The target was the anti-anti-sigma factor from Cellulomonas.

Target sequence: MPPATPSDHRGPAGEVTTRTGTSDGIVVVLTGEVDAGLQPQMDAALDAVVRSGGAGGLVVDAEELTYIDSVGVSFLLRLREHTGGGRLTVLGTPPRVRTLLDLIGVTSRFDLHDRI

Starting nanobody, numbered sequentially rather than by an antibody scheme: QVQLQESGGGLVQAGGSLRLSCVASGRGVNLNFMVWFRQAPGKERKFVAAIIADVPVYAESVKGRFTISRDNAKNTVHLQMNSLKPEDTAVYYCHSYDMRYGETYWGKGTQVTVSS

Predicted complex (target, then binder):
Amino acid sequence: MPPATPSDHRGPAGEVTTRTGTSDGIVVVLTGEVDAGLQPQMDAALDAVVRSGGAGGLVVDAEELTYIDSVGVSFLLRLREHTGGGRLTVLGTPPRVRTLLDLIGVTSRFDLHDRI
Amino acid sequence: QVQLQESGGGLVQAGGSLRLSCVASGRGVNLNFMVWFRQAPGKERKFVAAIIADVPVYAESVKGRFTISRDNAKNTVHLQMNSLKPEDTAVYYCHSYDMRYGETYWGKGTQVTVSS
Repeated sequence: MPPATPSDHRGPAGEVTTRTGTSDGIVVVLTGEVDAGLQPQMDAALDAVVRSGGAGGLVVDAEELTYIDSVGVSFLLRLREHTGGGRLTVLGTPPRVRTLLDLIGVTSRFDLHDRI
Repeated sequence: QVQLQESGGGLVQAGGSLRLSCVASGRGVNLNFMVWFRQAPGKERKFVAAIIADVPVYAESVKGRFTISRDNAKNTVHLQMNSLKPEDTAVYYCHSYDMRYGETYWGKGTQVTVSS
């Protein structure tokens, strides 16, 4: 695998946070570039989702997401495991992310909403 | 370019086990996005299991019975299938996506037949 370079497709460093959504569910907010460098933030967000026990639902807000790699996709799939067997709702899905999920064949596990 | 070759299919009685292998070969093999699909006669190809950045993911119908694993030294992904049911009868396909080159790959499939 060739090493990443500063000019590689990435923009500004990203962020993974959580907030309370409607119905007391959890909204996981993805901003900027979500990759392995954000593992601690992804772990913290997953811990919050697990602690909630799934009550009130789980939604991912990707309105400000610009890039995601395999670690980020695995995070989305782990979050999906906490939806009670349903598809994981992703709001503001960037076209690049939809394309990536389509190419790897896992899109059926998500309820993807485009940016408007 | 990467080529994928599945093996390990065959005929087995219900309750039995099979271990499928998918060997990747070619230039710059990368196994970060590896997925198993299956296709029963007259049906659409359906997701079975994936291993993405070392995180295994399973369809609900196989959870607890199938285990996906990766052997990077051999460029191989395995699907251990236990407690097989007639409903598991299908052609099993290995699928991968290489983010570095934006390319998808499919194997030719291996037949699994589970008799009652």

All structures and binding outcomes described here were predicted by computation, and none was measured.

## Round 1: position 52

With p.Ile52Glu, in the binder's CDR2, the modelled interface deteriorated sharply. Ile52 had rested against target Ser70, Val73, Ser74, Leu77 and Ile104, whereas the variant could not be placed reliably. Burying a carboxylate on this largely nonpolar patch probably meant stripping away its water with no opposite charge to compensate.

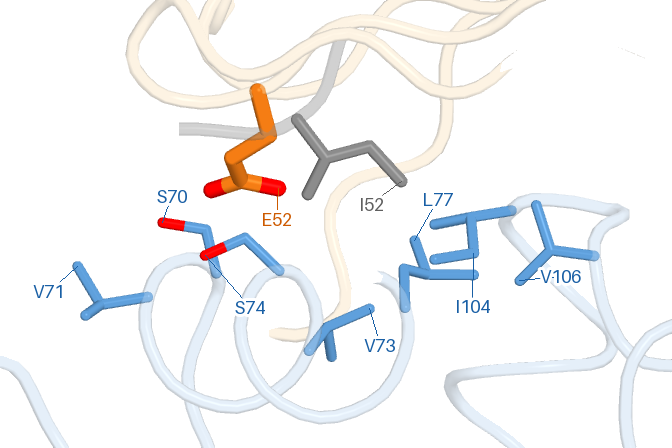
The p.Ile52Glu variant is laid onto the earlier pose, with the old side chain gray, the new one orange and target residues, including Ser70, Val73 and Leu77, blue. The close-ups each come from a single predicted structure, whose polar contacts are dashed; some don't hold up in repeat predictions, and the text doesn't count them.

## Round 2: position 97

The CDR3 edit p.Tyr97Trp raised computed binding and entered the parent sequence. Tyrosine had touched target Leu100 and Leu103; the larger indole lay against Arg96, Thr99 and Leu100, perhaps covering that helix more effectively. Elsewhere, binder Asn32 gained a backbone hydrogen bond to target Ser70 and binder Arg100 met target Tyr67, while binder Val57 left target Leu77. The benefit may therefore have been spread across the interface.

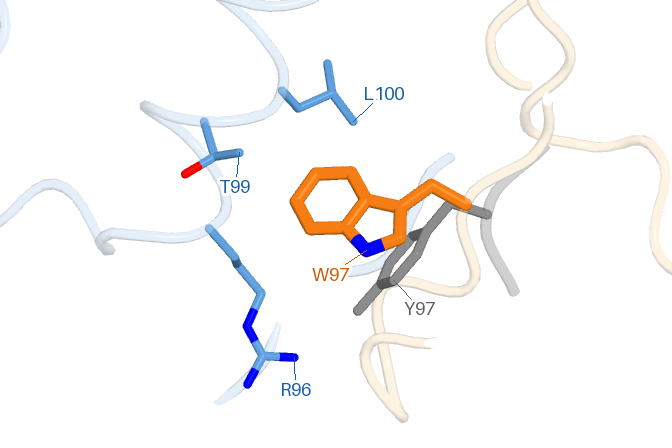
The p.Tyr97Trp edit is shown by target Arg96, Thr99 and Leu100, with the old binder laid onto the new pose.

## Round 3: position 100

Also in CDR3, p.Arg100Thr was predicted to be strongly deleterious. Binder Arg100 had formed a salt bridge with target Glu33 and leaned on target Tyr67, and without it no dependable complex emerged. A short, uncharged threonine presumably could replace neither its reach nor its charge.

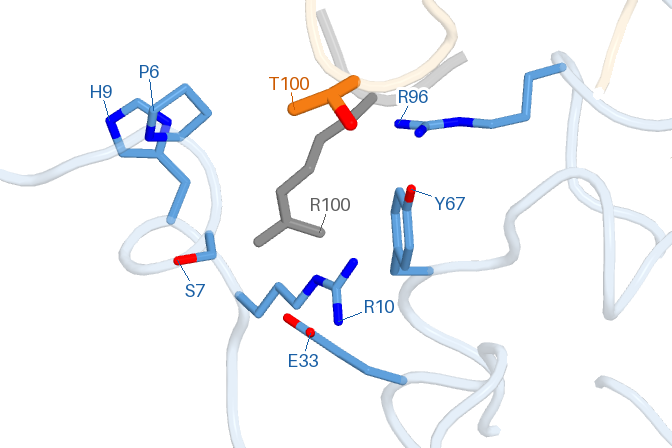
The p.Arg100Thr variant is overlaid on the earlier pose near target Arg10, Glu33, Tyr67 and Arg96.

## Round 4: position 52

Computed binding went down steeply with p.Ile52Lys. In the parent sequence, isoleucine contacted target Ser70, Val73, Ser74 and Leu77; with lysine, the binder's placement became uncertain. Both signs of charge had now fared badly here, suggesting a need for a nonpolar side chain.

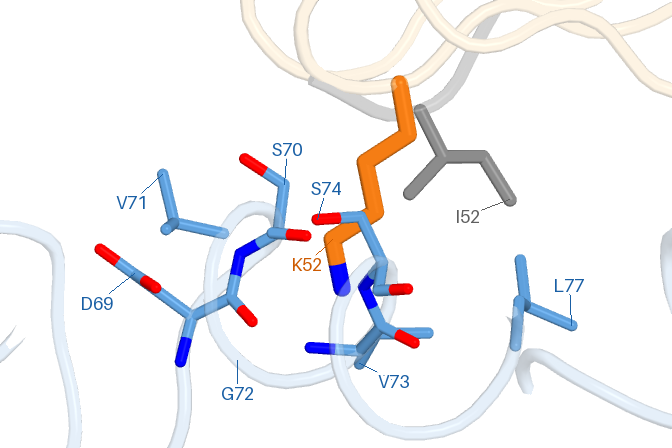
The p.Ile52Lys variant is superimposed on the earlier pose beside target Ser70, Val73, Ser74 and Leu77.

## Round 5: position 33

The CDR1 edit p.Phe33Tyr was far inferior by the score. The phenyl ring had sat against target Leu100 and Leu103, and the variant had no convincing binding arrangement. Tyrosine adds only a hydroxyl, but that group needs room and a hydrogen-bond partner, and this leucine surface may have offered neither.

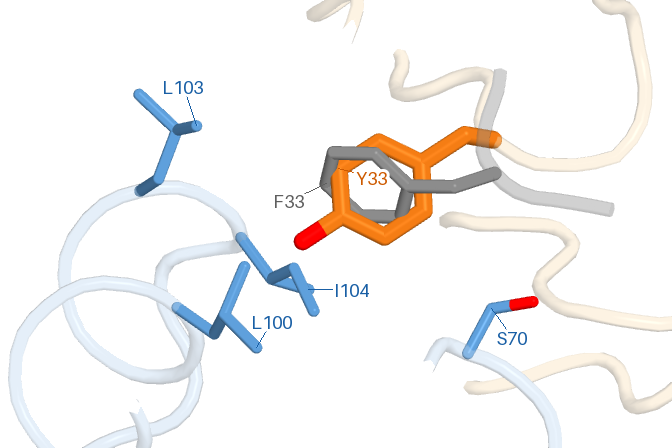
The p.Phe33Tyr edit is shown with target Ser70, Leu100, Leu103 and Ile104.

## Round 6: positions 53 and 95

The pair p.Ala53Arg + p.His95Ile, in CDR2 and CDR3, lowered computed binding. Arginine kept alanine's contact with target Val71, while isoleucine lost histidine's faint touch on target Leu103 and found no lasting partner. Binder Val35 gained contact with target Ile104, but the backbone hydrogen bond between binder Asn32 and target Ser70 disappeared. That loss may have contributed, although neither edit could be singled out.

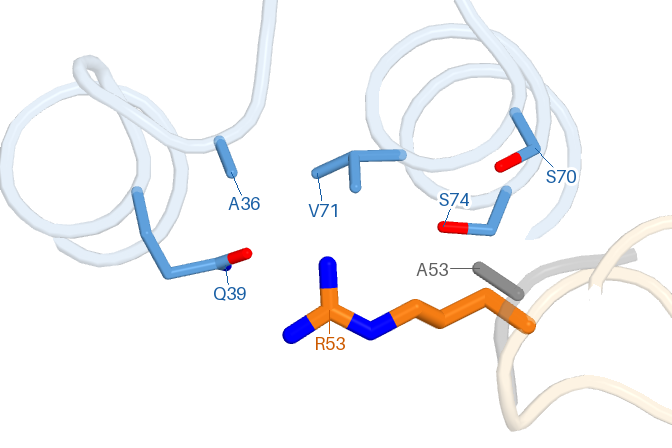
The p.Ala53Arg edit appears with target Ala36, Gln39, Ser70, Val71 and Ser74.

## Round 7: position 101

The edit p.Tyr101His was predicted to be neutral and was not kept. Neither ring made a persistent contact with the target from this CDR3 position, which probably explains why exchanging them mattered so little.

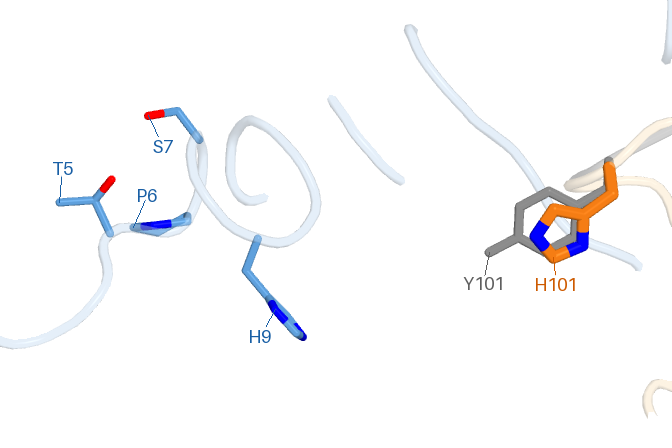
The p.Tyr101His edit is drawn with target Thr5, Pro6, Ser7 and His9.

## Round 8: positions 50 and 100

With p.Ala50Tyr + p.Arg100Tyr, the modelled interface deteriorated greatly, leaving no trustworthy pose. In CDR2, Ala50 had only grazed target Ile104, and a bulky ring may not have fitted there. The second edit removed the charge that paired with target Glu33. Given round 3, that loss might have sufficed, so the effect of Tyr50 remained unknown.

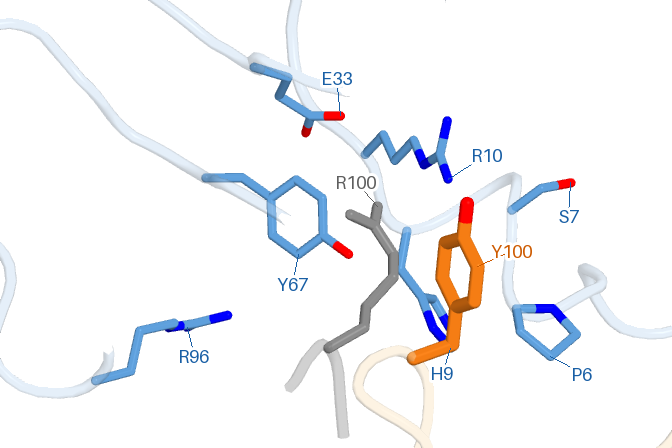
The p.Arg100Tyr edit is shown on the earlier pose near target Arg10, Glu33, Tyr67 and Arg96.

## Round 9: positions 52 and 57

Combining two CDR2 edits, p.Ile52Glu + p.Val57Leu, sent computed binding far down. Binder Ile52 had covered the target helix around Val73, and binder Val57 had touched target Ile104; the variant had no clear position on the target. Glu52 alone had been severely deleterious in the first round's prediction, so this result said little about leucine.

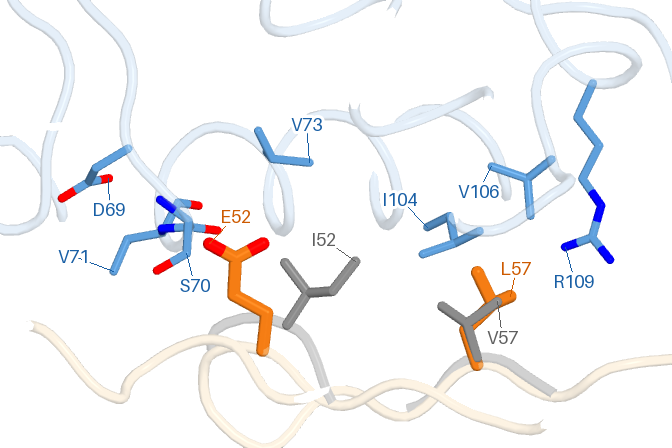
The p.Ile52Glu + p.Val57Leu variant is laid onto the earlier pose by target Ser70, Val73, Ile104 and Val106.

## Round 10: position 55

The CDR2 edit p.Val55Thr left computed binding essentially unchanged and was not adopted. Valine had contacted target Ser74, Leu77 and Arg78. Threonine, similar in shape but bearing a hydroxyl, stayed against Leu77 and hydrogen-bonded to Ser74, and binder Lys63 no longer lay near the similarly charged target Arg109. These polar gains may have just offset the lost packing.

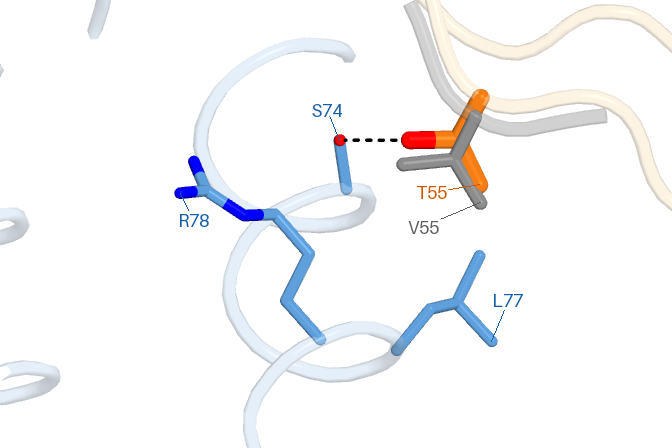
The p.Val55Thr edit is shown beside target Ser74, Leu77 and Arg78.

## Round 11: position 55

At the same site, p.Val55Ile proved far inferior by the score. Valine's contacts with target Ser74, Leu77 and Arg78 gave way to a complex that could not be modelled with confidence. An extra carbon on a side chain branched so near the backbone may have fitted awkwardly, but the contacts did not explain so large an effect.

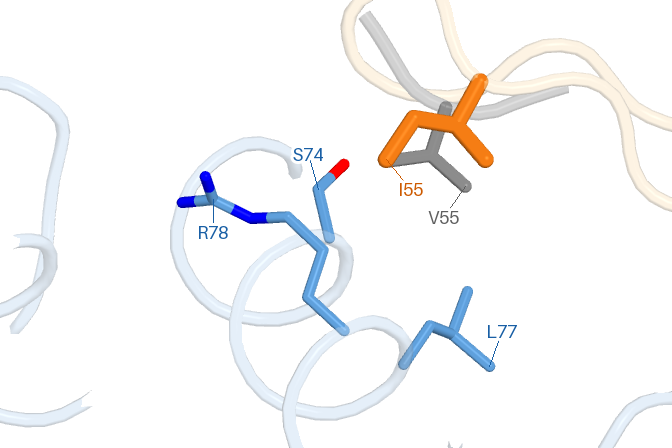
Target Ser74, Leu77 and Arg78 are drawn around the p.Val55Ile edit.

## Round 12: positions 52 and 54

The CDR2 pair p.Ile52Ala + p.Asp54Glu was predicted to be highly deleterious, and no reliable arrangement was found. Alanine removed most of the side chain that had covered target Ser70, Val73, Ser74 and Leu77. Glutamate preserved the charge of binder Asp54 but lengthened it, possibly disturbing its salt bridge with target Arg78. Either edit, or both, could have been responsible.

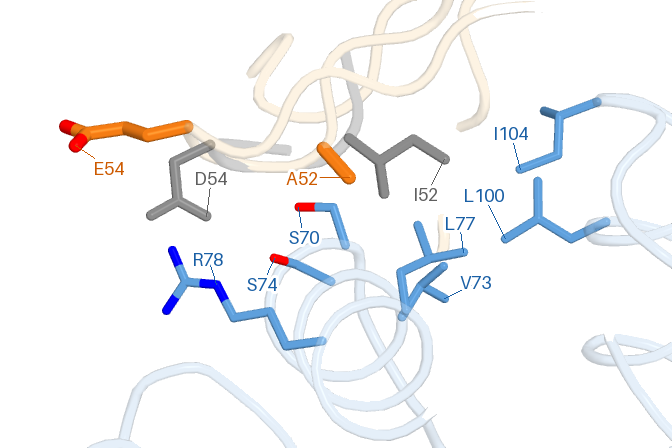
The p.Ile52Ala + p.Asp54Glu edits appear with target Ser70, Val73, Ser74, Leu77 and Arg78.

## Round 13: position 55

With p.Val55Tyr, the modelled interface improved greatly, and the edit joined Trp97 in the parent sequence. Tyrosine retained valine's contacts with target Ser74, Leu77 and Arg78 and added a hydrogen bond to target Glu81. Bulk alone seemed an unlikely explanation, given the isoleucine result. More plausibly, the flat ring fitted along the helix and carried its hydroxyl to a partner beyond threonine's reach.

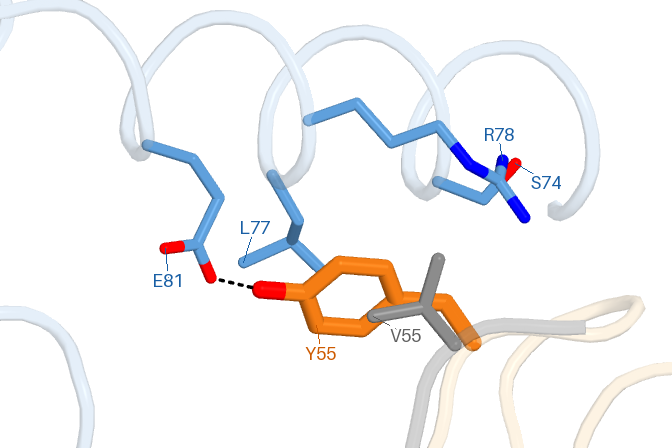
The p.Val55Tyr edit is shown with target Ser74, Leu77, Arg78 and Glu81.

## Round 14: position 32

In CDR1, p.Asn32Ser was level with the parent sequence by the score and was not retained. Asparagine had made a backbone hydrogen bond to target Ser70, and serine also hydrogen-bonded to that residue. One small polar residue apparently stood in for the other.

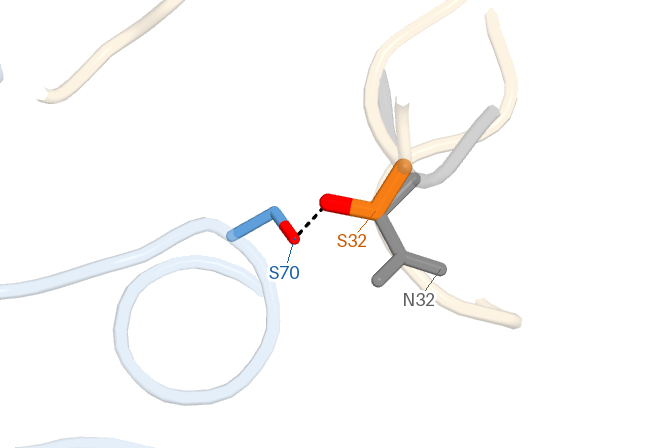
The p.Asn32Ser edit is drawn next to target Ser70.

## Round 15: position 57

Computed binding went down with p.Val57Met. Valine had touched only target Ile104, whereas methionine reached Leu77 and Val106 as well, so the contacts alone did not account for the decline. Holding a long, flexible side chain still carries a cost, which may have outweighed the wider packing.

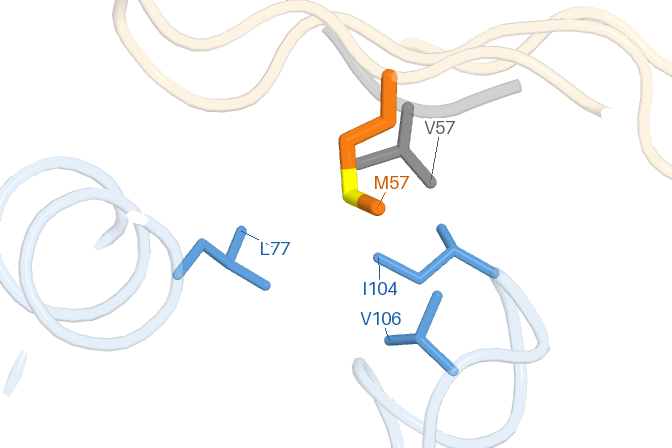
The p.Val57Met edit appears among target Leu77, Ile104 and Val106.

## Round 16: position 97

The reversion p.Trp97Tyr was predicted to be neutral, so tryptophan stayed. Of the indole's partners, target Arg96, Thr99 and Leu100, tyrosine kept only Thr99. Its CDR3 neighbours seemed to compensate: binder His95 met target Leu103, binder Met99 traded target Val73 for Arg96, and binder Tyr101 gained a backbone hydrogen bond to that arginine. Tryptophan's earlier advantage thus appeared to depend on the surrounding sequence.

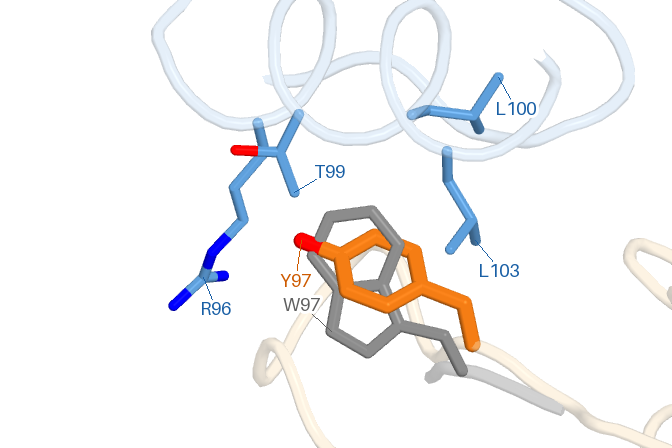
The p.Trp97Tyr edit is shown with target Arg96, Thr99, Leu100 and Leu103.

## Round 17: positions 32 and 57

The pair p.Asn32Gly + p.Val57Leu was superior by the score, and both edits entered the parent sequence. Glycine only brushed target Ser70, giving up the hydrogen bond, while leucine contacted target Leu77 in place of Ile104. Binder Phe33 left target Leu103 and gained Asp69, Ser70 and Val73. Binder Tyr55 lost target Ser74, and binder Trp97 lost target Arg96.

Glycine's backbone freedom may have let the neighbouring ring resettle, and leucine may have supplied reach with less flexibility than methionine. Neither edit was tried alone, so the credit belonged to the pair.

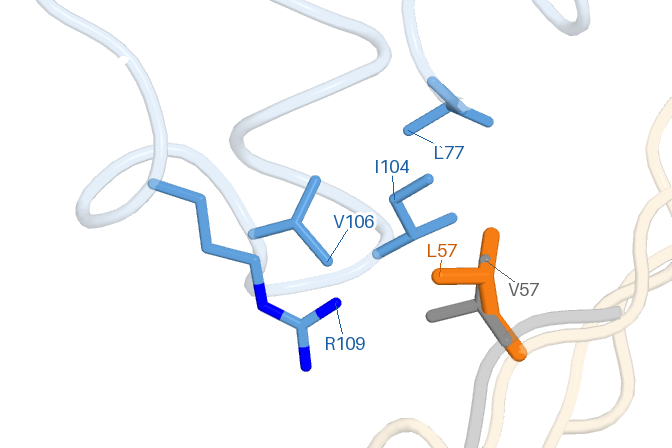
The p.Val57Leu edit is drawn with target Leu77, Ile104, Val106 and Arg109.

## Round 18: position 97

Repeated in this background, p.Trp97Tyr made no appreciable difference to computed binding and was not carried forward. Both rings lay against target Leu100 and Leu103, although the binder's pose shifted. Binder Phe33 gained target Ile104. In the framework, Phe47 moved from target Ile104 to Gly105 and Val106, Phe37 left target Leu103, and Lys63 drew away from target Arg109. These exchanges apparently balanced out.

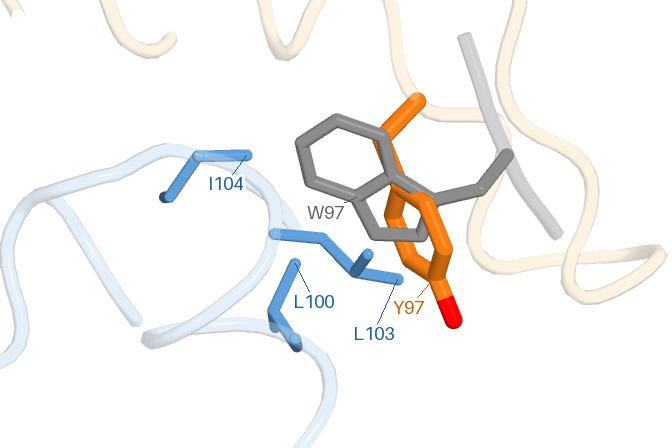
The p.Trp97Tyr edit appears beside target Leu100, Leu103 and Ile104.

## The resulting design

The best design came from round 17 and carried p.Asn32Gly + p.Val55Tyr + p.Val57Leu + p.Tyr97Trp. It was far superior to the starting nanobody by the score, and its interface was predicted with confidence.

Final sequence: QVQLQESGGGLVQAGGSLRLSCVASGRGVNLGFMVWFRQAPGKERKFVAAIIADYPLYAESVKGRFTISRDNAKNTVHLQMNSLKPEDTAVYYCHSWDMRYGETYWGKGTQVTVSS

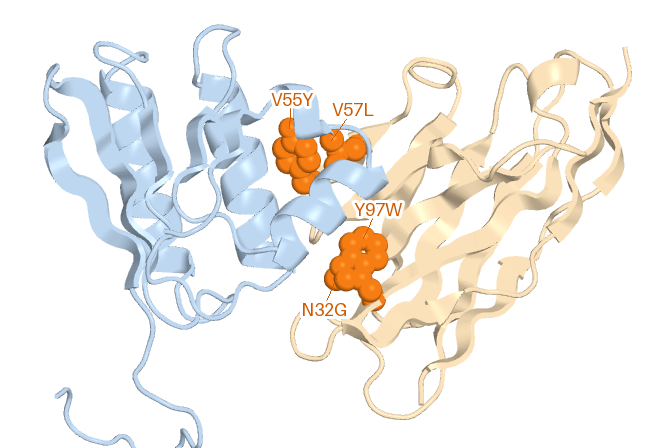
The whole final complex is shown with the target pale blue, the binder pale orange and the side chains that differ from the start as orange spheres.

## What this target wants from a binder

The predictions favored a nonpolar core spanning the target helices that carry Val73 and Leu77 on one side and Leu100, Leu103 and Ile104 on the other. Binder Phe33 and Ile52 appeared central, with framework Phe37 and Phe47 adding contacts. Position 97 suited an aromatic ring, tryptophan leading at first and tyrosine matching it later. Leu57 was favored in combination with Gly32.

Around that core, the predictions favored polar groups with specific partners. Binder Tyr55, the largest single gain, combined packing with a hydrogen bond to target Glu81. Binder Arg100 paired with target Glu33, and binder Asp54 with target Arg78, although the latter pairing was never tested in isolation.

The predictions argued against either charge at binder position 52, a ring hydroxyl at 33, isoleucine at 55, methionine at 57 and replacement of Arg100. Neither chemical similarity nor additional contacts guaranteed better computed binding; the most favorable edit kept the existing packing while reaching a new polar partner.